A lone phenylalanine sits among the serines and charged side chains of this site on a DUF4440 domain-containing protein from Bacillaceae.

Target sequence: MKRLSIFIMLLLVLTACGSSDPEELTLLEGEQADEVADYLRSYKENMIESVNTGDFNNLEPYLITNNSFYHSLRRYTSDLHGEGTTKQLNQFDVNAVYEDEIGEIHADVDEMVTLYERGEESEIFRELRFELVRGGDDSLRIVTIKERK

Starting design, a minibinder of 86 residues: IDIIRIIRRIIRAVVDRYLQQQDQQEQRVGRQQRRLQFQQQRQRPTPQQQQQQQQRQRQLQQQLQRFQQQRRRIDIIITIIDYIIW

The predicted pose of the binder on its target:
Amino acid sequence: MKRLSIFIMLLLVLTACGSSDPEELTLLEGEQADEVADYLRSYKENMIESVNTGDFNNLEPYLITNNSFYHSLRRYTSDLHGEGTTKQLNQFDVNAVYEDEIGEIHADVDEMVTLYERGEESEIFRELRFELVRGGDDSLRIVTIKERK
Amino acid sequence: IDIIRIIRRIIRAVVDRYLQQQDQQEQRVGRQQRRLQFQQQRQRPTPQQQQQQQQRQRQLQQQLQRFQQQRRRIDIIITIIDYIIW
Repeated sequence: MKRLSIFIMLLLVLTACGSSDPEELTLLEGEQADEVADYLRSYKENMIESVNTGDFNNLEPYLITNNSFYHSLRRYTSDLHGEGTTKQLNQFDVNAVYEDEIGEIHADVDEMVTLYERGEESEIFRELRFELVRGGDDSLRIVTIKERK
Repeated sequence: IDIIRIIRRIIRAVVDRYLQQQDQQEQRVGRQQRRLQFQQQRQRPTPQQQQQQQQRQRQLQQQLQRFQQQRRRIDIIITIIDYIIW
């Protein structure tokens, strides 16, 4: 019977947890949740400004330089600006803010944005989860944004 | 409707799907690296454990650099395709 191998595999799963998903989420309330929500609203205002003006510099403090999300966002904002697309924020609701077992932050956000492209309007609604880390100075950085579906 | 614009949309959709898969893999490696750093802050490793942890950190950092290089190459290719098709 290979009970030792099964036990070792179970230990690796329980201790190492090679998954990208958090194991435990604890709901944050009060000032901690408000701080994250205000930070994310400020990020969204700067992201929209970056699309509208073509200046990425104001976004950099919110990001981890040179990760995949950083490059995706830089290309996205540059592409929209180059196409003459502008954005307007209609709704940005931070529904819940969580902290996981290693101290990383997860925020569930509902957003609605109007895009203006070649004289046409379109509205886009998204259900998002922001994933953030804290630096050594308690500053927040956005690691990635995922759709919750 | 402009045929070139339609072809560009198809190419961008295919590339975006591929990039989404690469981004998910990078997120997994990035979280593994941050989890290792979190464990180091909470525990005082022996010198032997420090050496093993440094090797693991270098391996994870090399994987993240590979993802960054792959992303940079793909972004250049997309820029060239947009310029040529345009």

All structures and effects on binding here are computed, not measured, and may be mistaken. Each candidate edits the incumbent, the best binder so far, and is compared with it.

## Candidate 1

What does Q22V do in the binder's first helix?

Prediction: It is expected to help, and is kept. Neither side chain holds a steady contact with the target, so the contacts leave the gain unexplained.

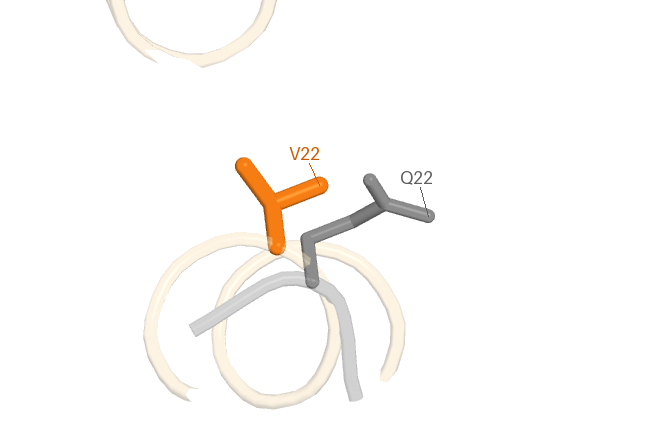
Q22V, with the old side chain in gray laid onto the new pose and the new one in orange; target residues, blue elsewhere, are too distant to draw. These views use one predicted model apiece and draw its polar contacts as dashes; a bond that most other predictions lack is treated as absent in the text.

## Candidate 2

How do D16Y and Q27S fare in the same helix?

Prediction: The modelled interface improves greatly, and both edits carry forward. Unlike the aspartate, Y16 reaches the target, lying against R75 and Y76 and hydrogen-bonding to D79. S27 stays against target T144, but the hydrogen bond moves from T144 to E131. The binder also shifts and gains salt bridges elsewhere, so neither edit can claim the credit.

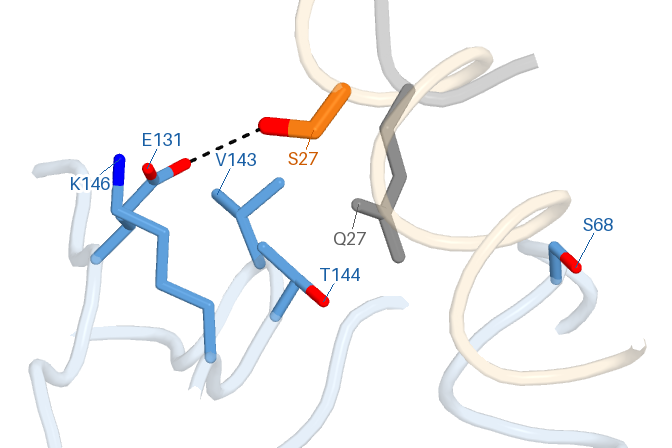
Q27S with target S68, E131, V143, T144 and K146.

## Candidate 3

What about the neighbouring edits D23S and Q24F?

Prediction: Binding is predicted to be much weaker, with no reliable pose. In the incumbent, D23 hydrogen-bonds to target S68 and S72, and Q24 touches target K146. Serine may fall short of those partners, or phenylalanine may be too bulky.

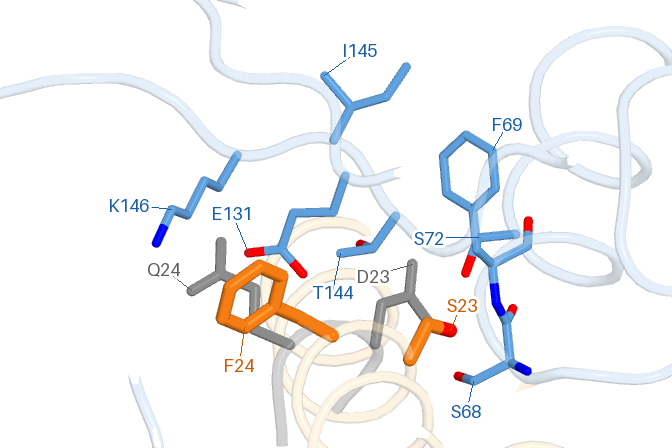
D23S and Q24F laid onto the incumbent's pose, near target S68, F69, S72 and K146.

## Candidate 4

What follows from R5P with Y16F?

Prediction: The pair is expected to hurt. Lacking the hydroxyl, F16 keeps its contact with target Y76 but loses R75 and the hydrogen bond to D79. P5 removes a positive charge near target R118, yet may distort the binder's first helix.

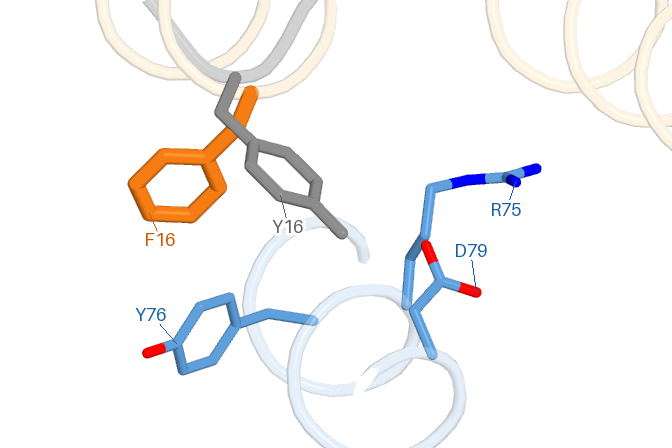
Y16F with target R75, Y76 and D79.

## Candidate 5

How do Y18F, R28Q and Q32D act together?

Prediction: The modelled interface deteriorates. Binder Y18 rests against target L11 and L14, whereas F18 only grazes L14. Q28 gains a backbone hydrogen bond with target S20, which D32 also brushes. The lost packing may outweigh these additions along the first helix.

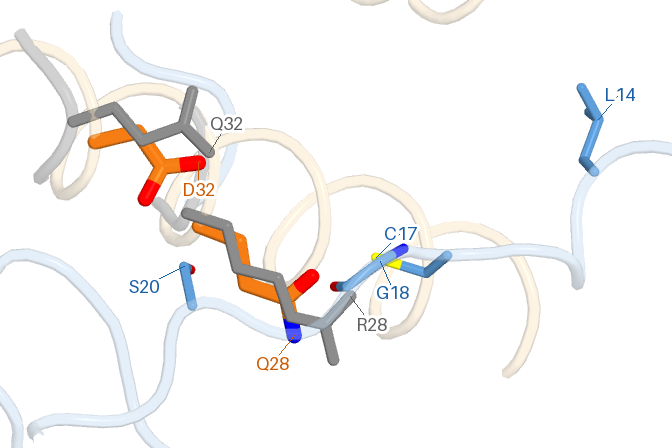
R28Q and Q32D with target L14, C17, G18 and S20.

## Candidate 6

What happens with D23G, R34L and R71K, spanning both helices?

Prediction: The predicted effect is strongly negative, and the binder's placement becomes uncertain. The incumbent's D23 and R71 hydrogen-bond to target S68 and S72, while its R34 pairs with target E104. Glycine and leucine cannot supply those side-chain bonds, and lysine offers fewer donors than arginine, so any edit could be responsible.

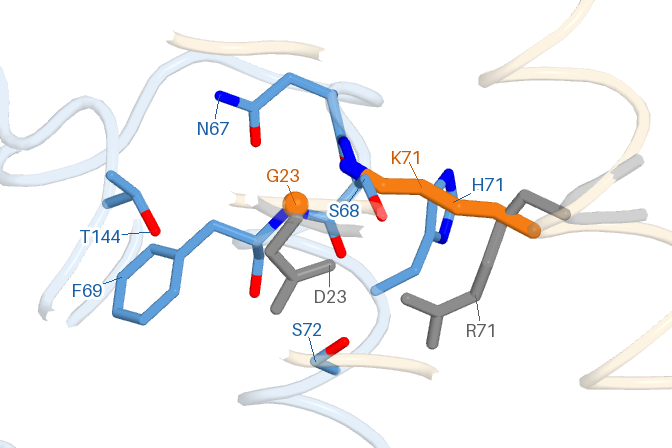
R71K and D23G laid onto the incumbent's pose, near target S68, F69, H71 and S72.

## Candidate 7

What does the charge reversal E26R do?

Prediction: It is expected to hurt badly, and no trustworthy pose emerges. E26, in the binder's first helix, lies against target N67 and S68 and hydrogen-bonds to the S68 backbone. Arginine, longer and a donor, probably cannot replace that acceptor.

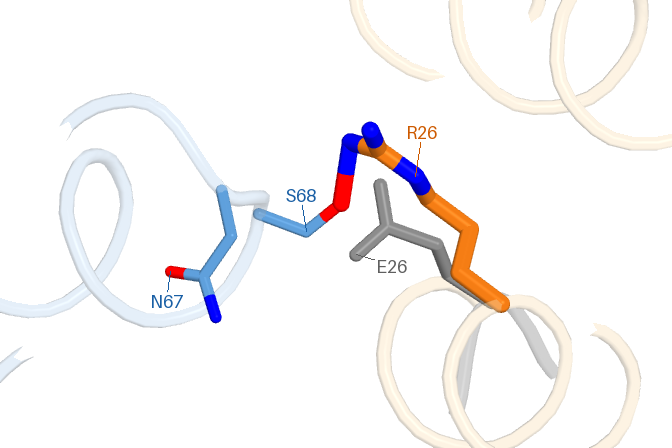
E26R with target N67 and S68.

## Candidate 8

How does the binder respond to R12K, Q20H and R71P?

Prediction: It is predicted to bind far more weakly, without a dependable pose. Proline removes the side chain that bonds to target S68, H71 and S72, and may kink the second helix. K12 might also disturb the salt bridges that R12 makes with target D79 and E83. Binder Q20 has no stable contact to lose.

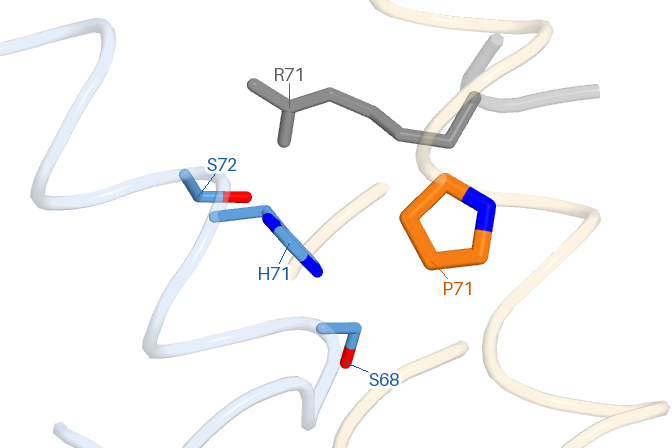
R71P with target S68, H71 and S72.

## Candidate 9

Does I78L, an exchange of isomers in the second helix, matter?

Prediction: The predicted effect is negative. Leucine still leans on target R75 and adds a backbone hydrogen bond, but binder D75 loses its salt bridge to that arginine. The different branching may disturb the pairing.

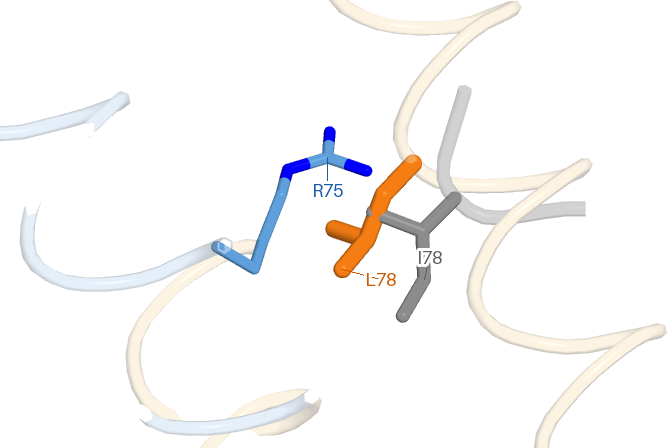
I78L with target R75.

## Candidate 10

What comes of R31F in the first helix?

Prediction: Much weaker binding is expected, and the binder cannot be placed reliably. Its R31 lies against target P22 and I102 and forms salt bridges with D100, E101 and E104. Phenylalanine offers nothing polar to these acids, a likely reason for the loss.

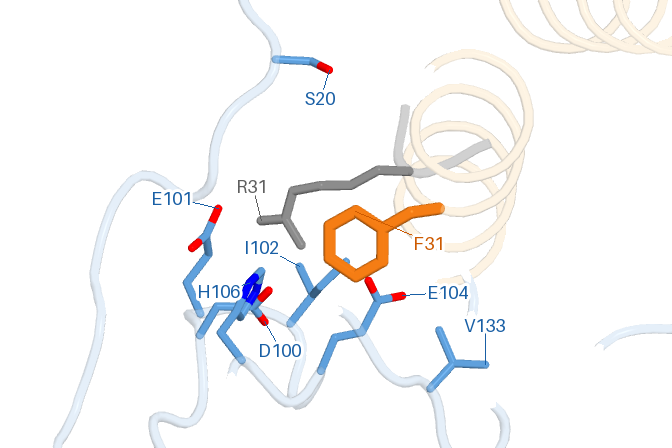
R31F laid onto the incumbent's pose, near target D100, E101, I102 and E104.

## Candidate 11

What if Y16D, D23V and R31Y are combined?

Prediction: This candidate is predicted to bind more tightly and becomes the incumbent. V23 gives up the aspartate's hydrogen bonds but stays against target S68 and F69. Y31 covers target P22, I102 and E104 and hydrogen-bonds to D100, as a phenylalanine side chain cannot. Binder Q24 gains bonds to target T144 and I145, and binder E26 to target S68. Together these changes appear to outweigh the contacts lost at binder position 16.

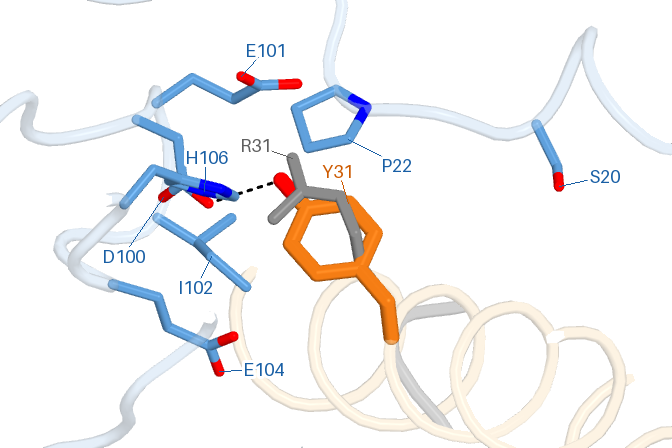
R31Y with target P22, D100, I102 and E104.

## Candidate 12

Where do D16Y, Y31R and D75E lead?

Prediction: They are expected to hurt greatly, leaving no credible pose. Binder positions 16 and 31 regain earlier residues, which removes the tyrosine bonded to target D100. E75 lengthens the side chain paired with target R75 and may misalign it. The individual effects cannot be separated.

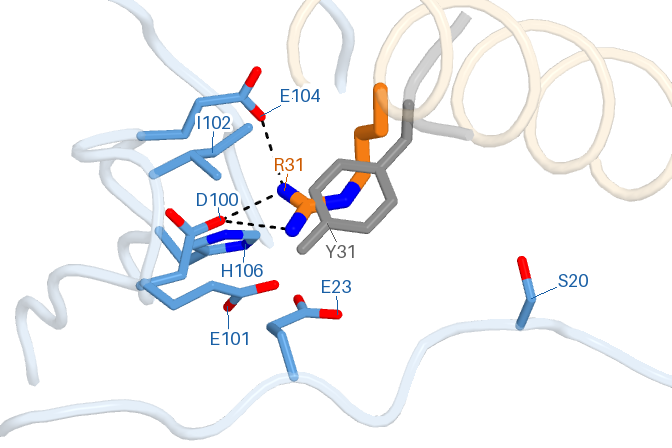
Y31R with target D100, E101, I102 and E104.

## Candidate 13

How does V23D fare alongside T79E?

Prediction: The modelled interface deteriorates sharply. D23 again bonds to target S68 and S72, but binder Q24 loses its bonds to target T144 and I145. In the binder's second helix, E79 drops the threonine's hydrogen bond to target R75 and finds no lasting partner, despite its complementary charge.

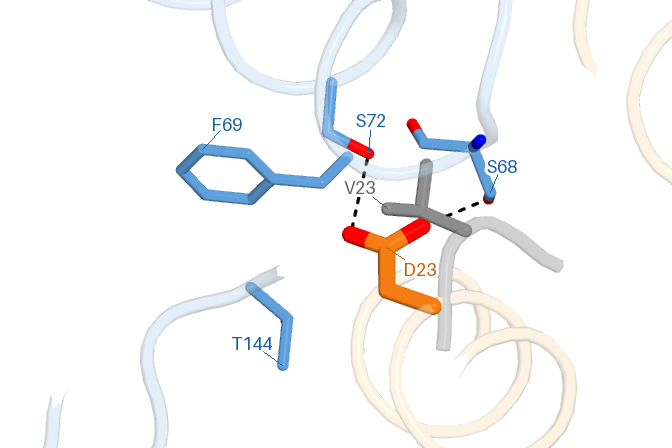
V23D with target S68, F69, S72 and T144.

## Candidate 14

What is the effect of V23D, Q24E and Y31R?

Prediction: Binding is predicted to weaken greatly. D23 recovers its bonds to the target's serines, and R31 its salt bridges to target D100 and E101. E24, however, touches target K146 instead of bonding to T144 and I145. New salt bridges evidently do not guarantee a better modelled interface.

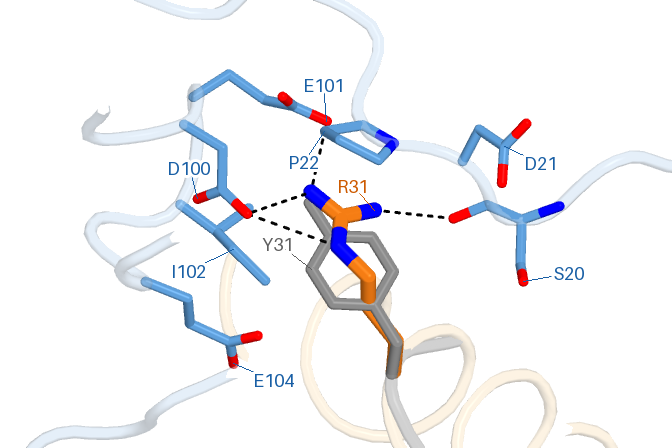
Y31R with target P22, D100, E101 and E104.

## Candidate 15

What about R12K, Y31R and I85F?

Prediction: The predicted effect is large and negative, with the pose unresolved. The edits replace the arginine paired with target D79, the tyrosine bonded to target D100, and a binder loop residue without steady contacts. Losing Y31 is a plausible cause, but is not isolated.

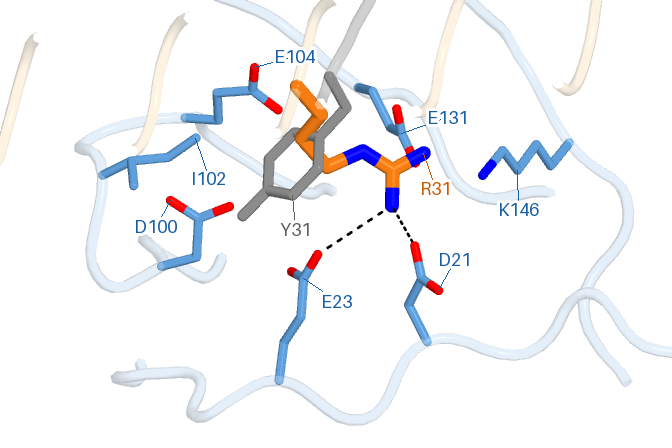
Y31R with target D100, I102 and E104.

## Candidate 16

What does V23D do alone?

Prediction: It is expected to hurt severely. D23 bonds to target S68 and S72 but loses the packing against F69. Binder Q24 loses its bonds to target T144 and I145, and binder E26 a bond to target S68. Valine probably fits better here and avoids the cost of stripping water from a charge.

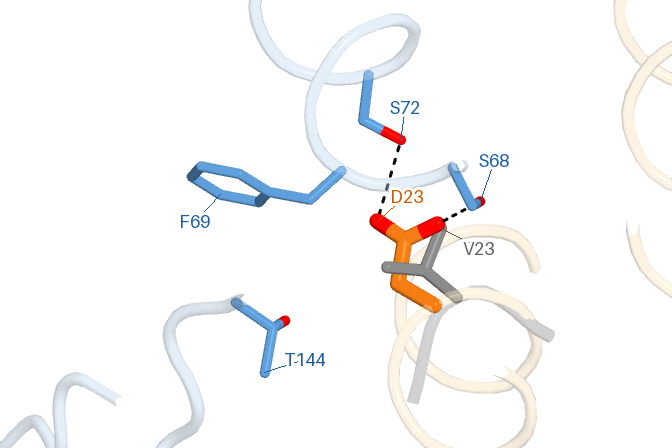
V23D with target S68, F69, S72 and T144.

## What the target wants

Candidate 11 is the best design overall and is predicted to bind far more tightly than the start, with a confidently modelled interface. It carries Q22V, D23V, Q27S and R31Y.

Final sequence: IDIIRIIRRIIRAVVDRYLQQVVQQESRVGYQQRRLQFQQQRQRPTPQQQQQQQQRQRQLQQQLQRFQQQRRRIDIIITIIDYIIW

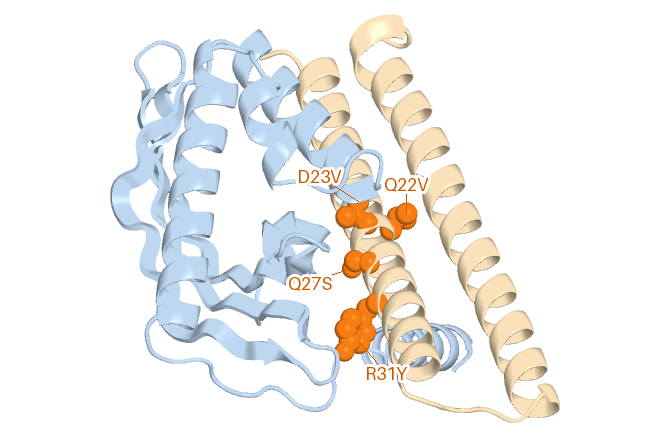
The final complex, with the target pale blue, the binder pale orange and side chains that differ from the start as orange spheres.

On the binder's first helix, the predictions favor valine over aspartate at 23, against target S68 and F69, and glutamate over arginine at 26. At 31 they favor a side chain that can both pack and bond with the acidic patch around target D100: tyrosine in the best design, arginine earlier. Binder Q24, S27 and R34 also meet the target's strands, though none is tested alone.

On the second helix, they favor isoleucine over leucine at 78. The best design also keeps R71 against target S68 and H71, and D75 and T79 bonded to target R75, although evidence for these comes from combined edits.

In the binder, the predictions argue most directly against V23D, E26R, R31F and I78L. With less certainty, they also discourage serine or glycine at 23 and proline within either helix.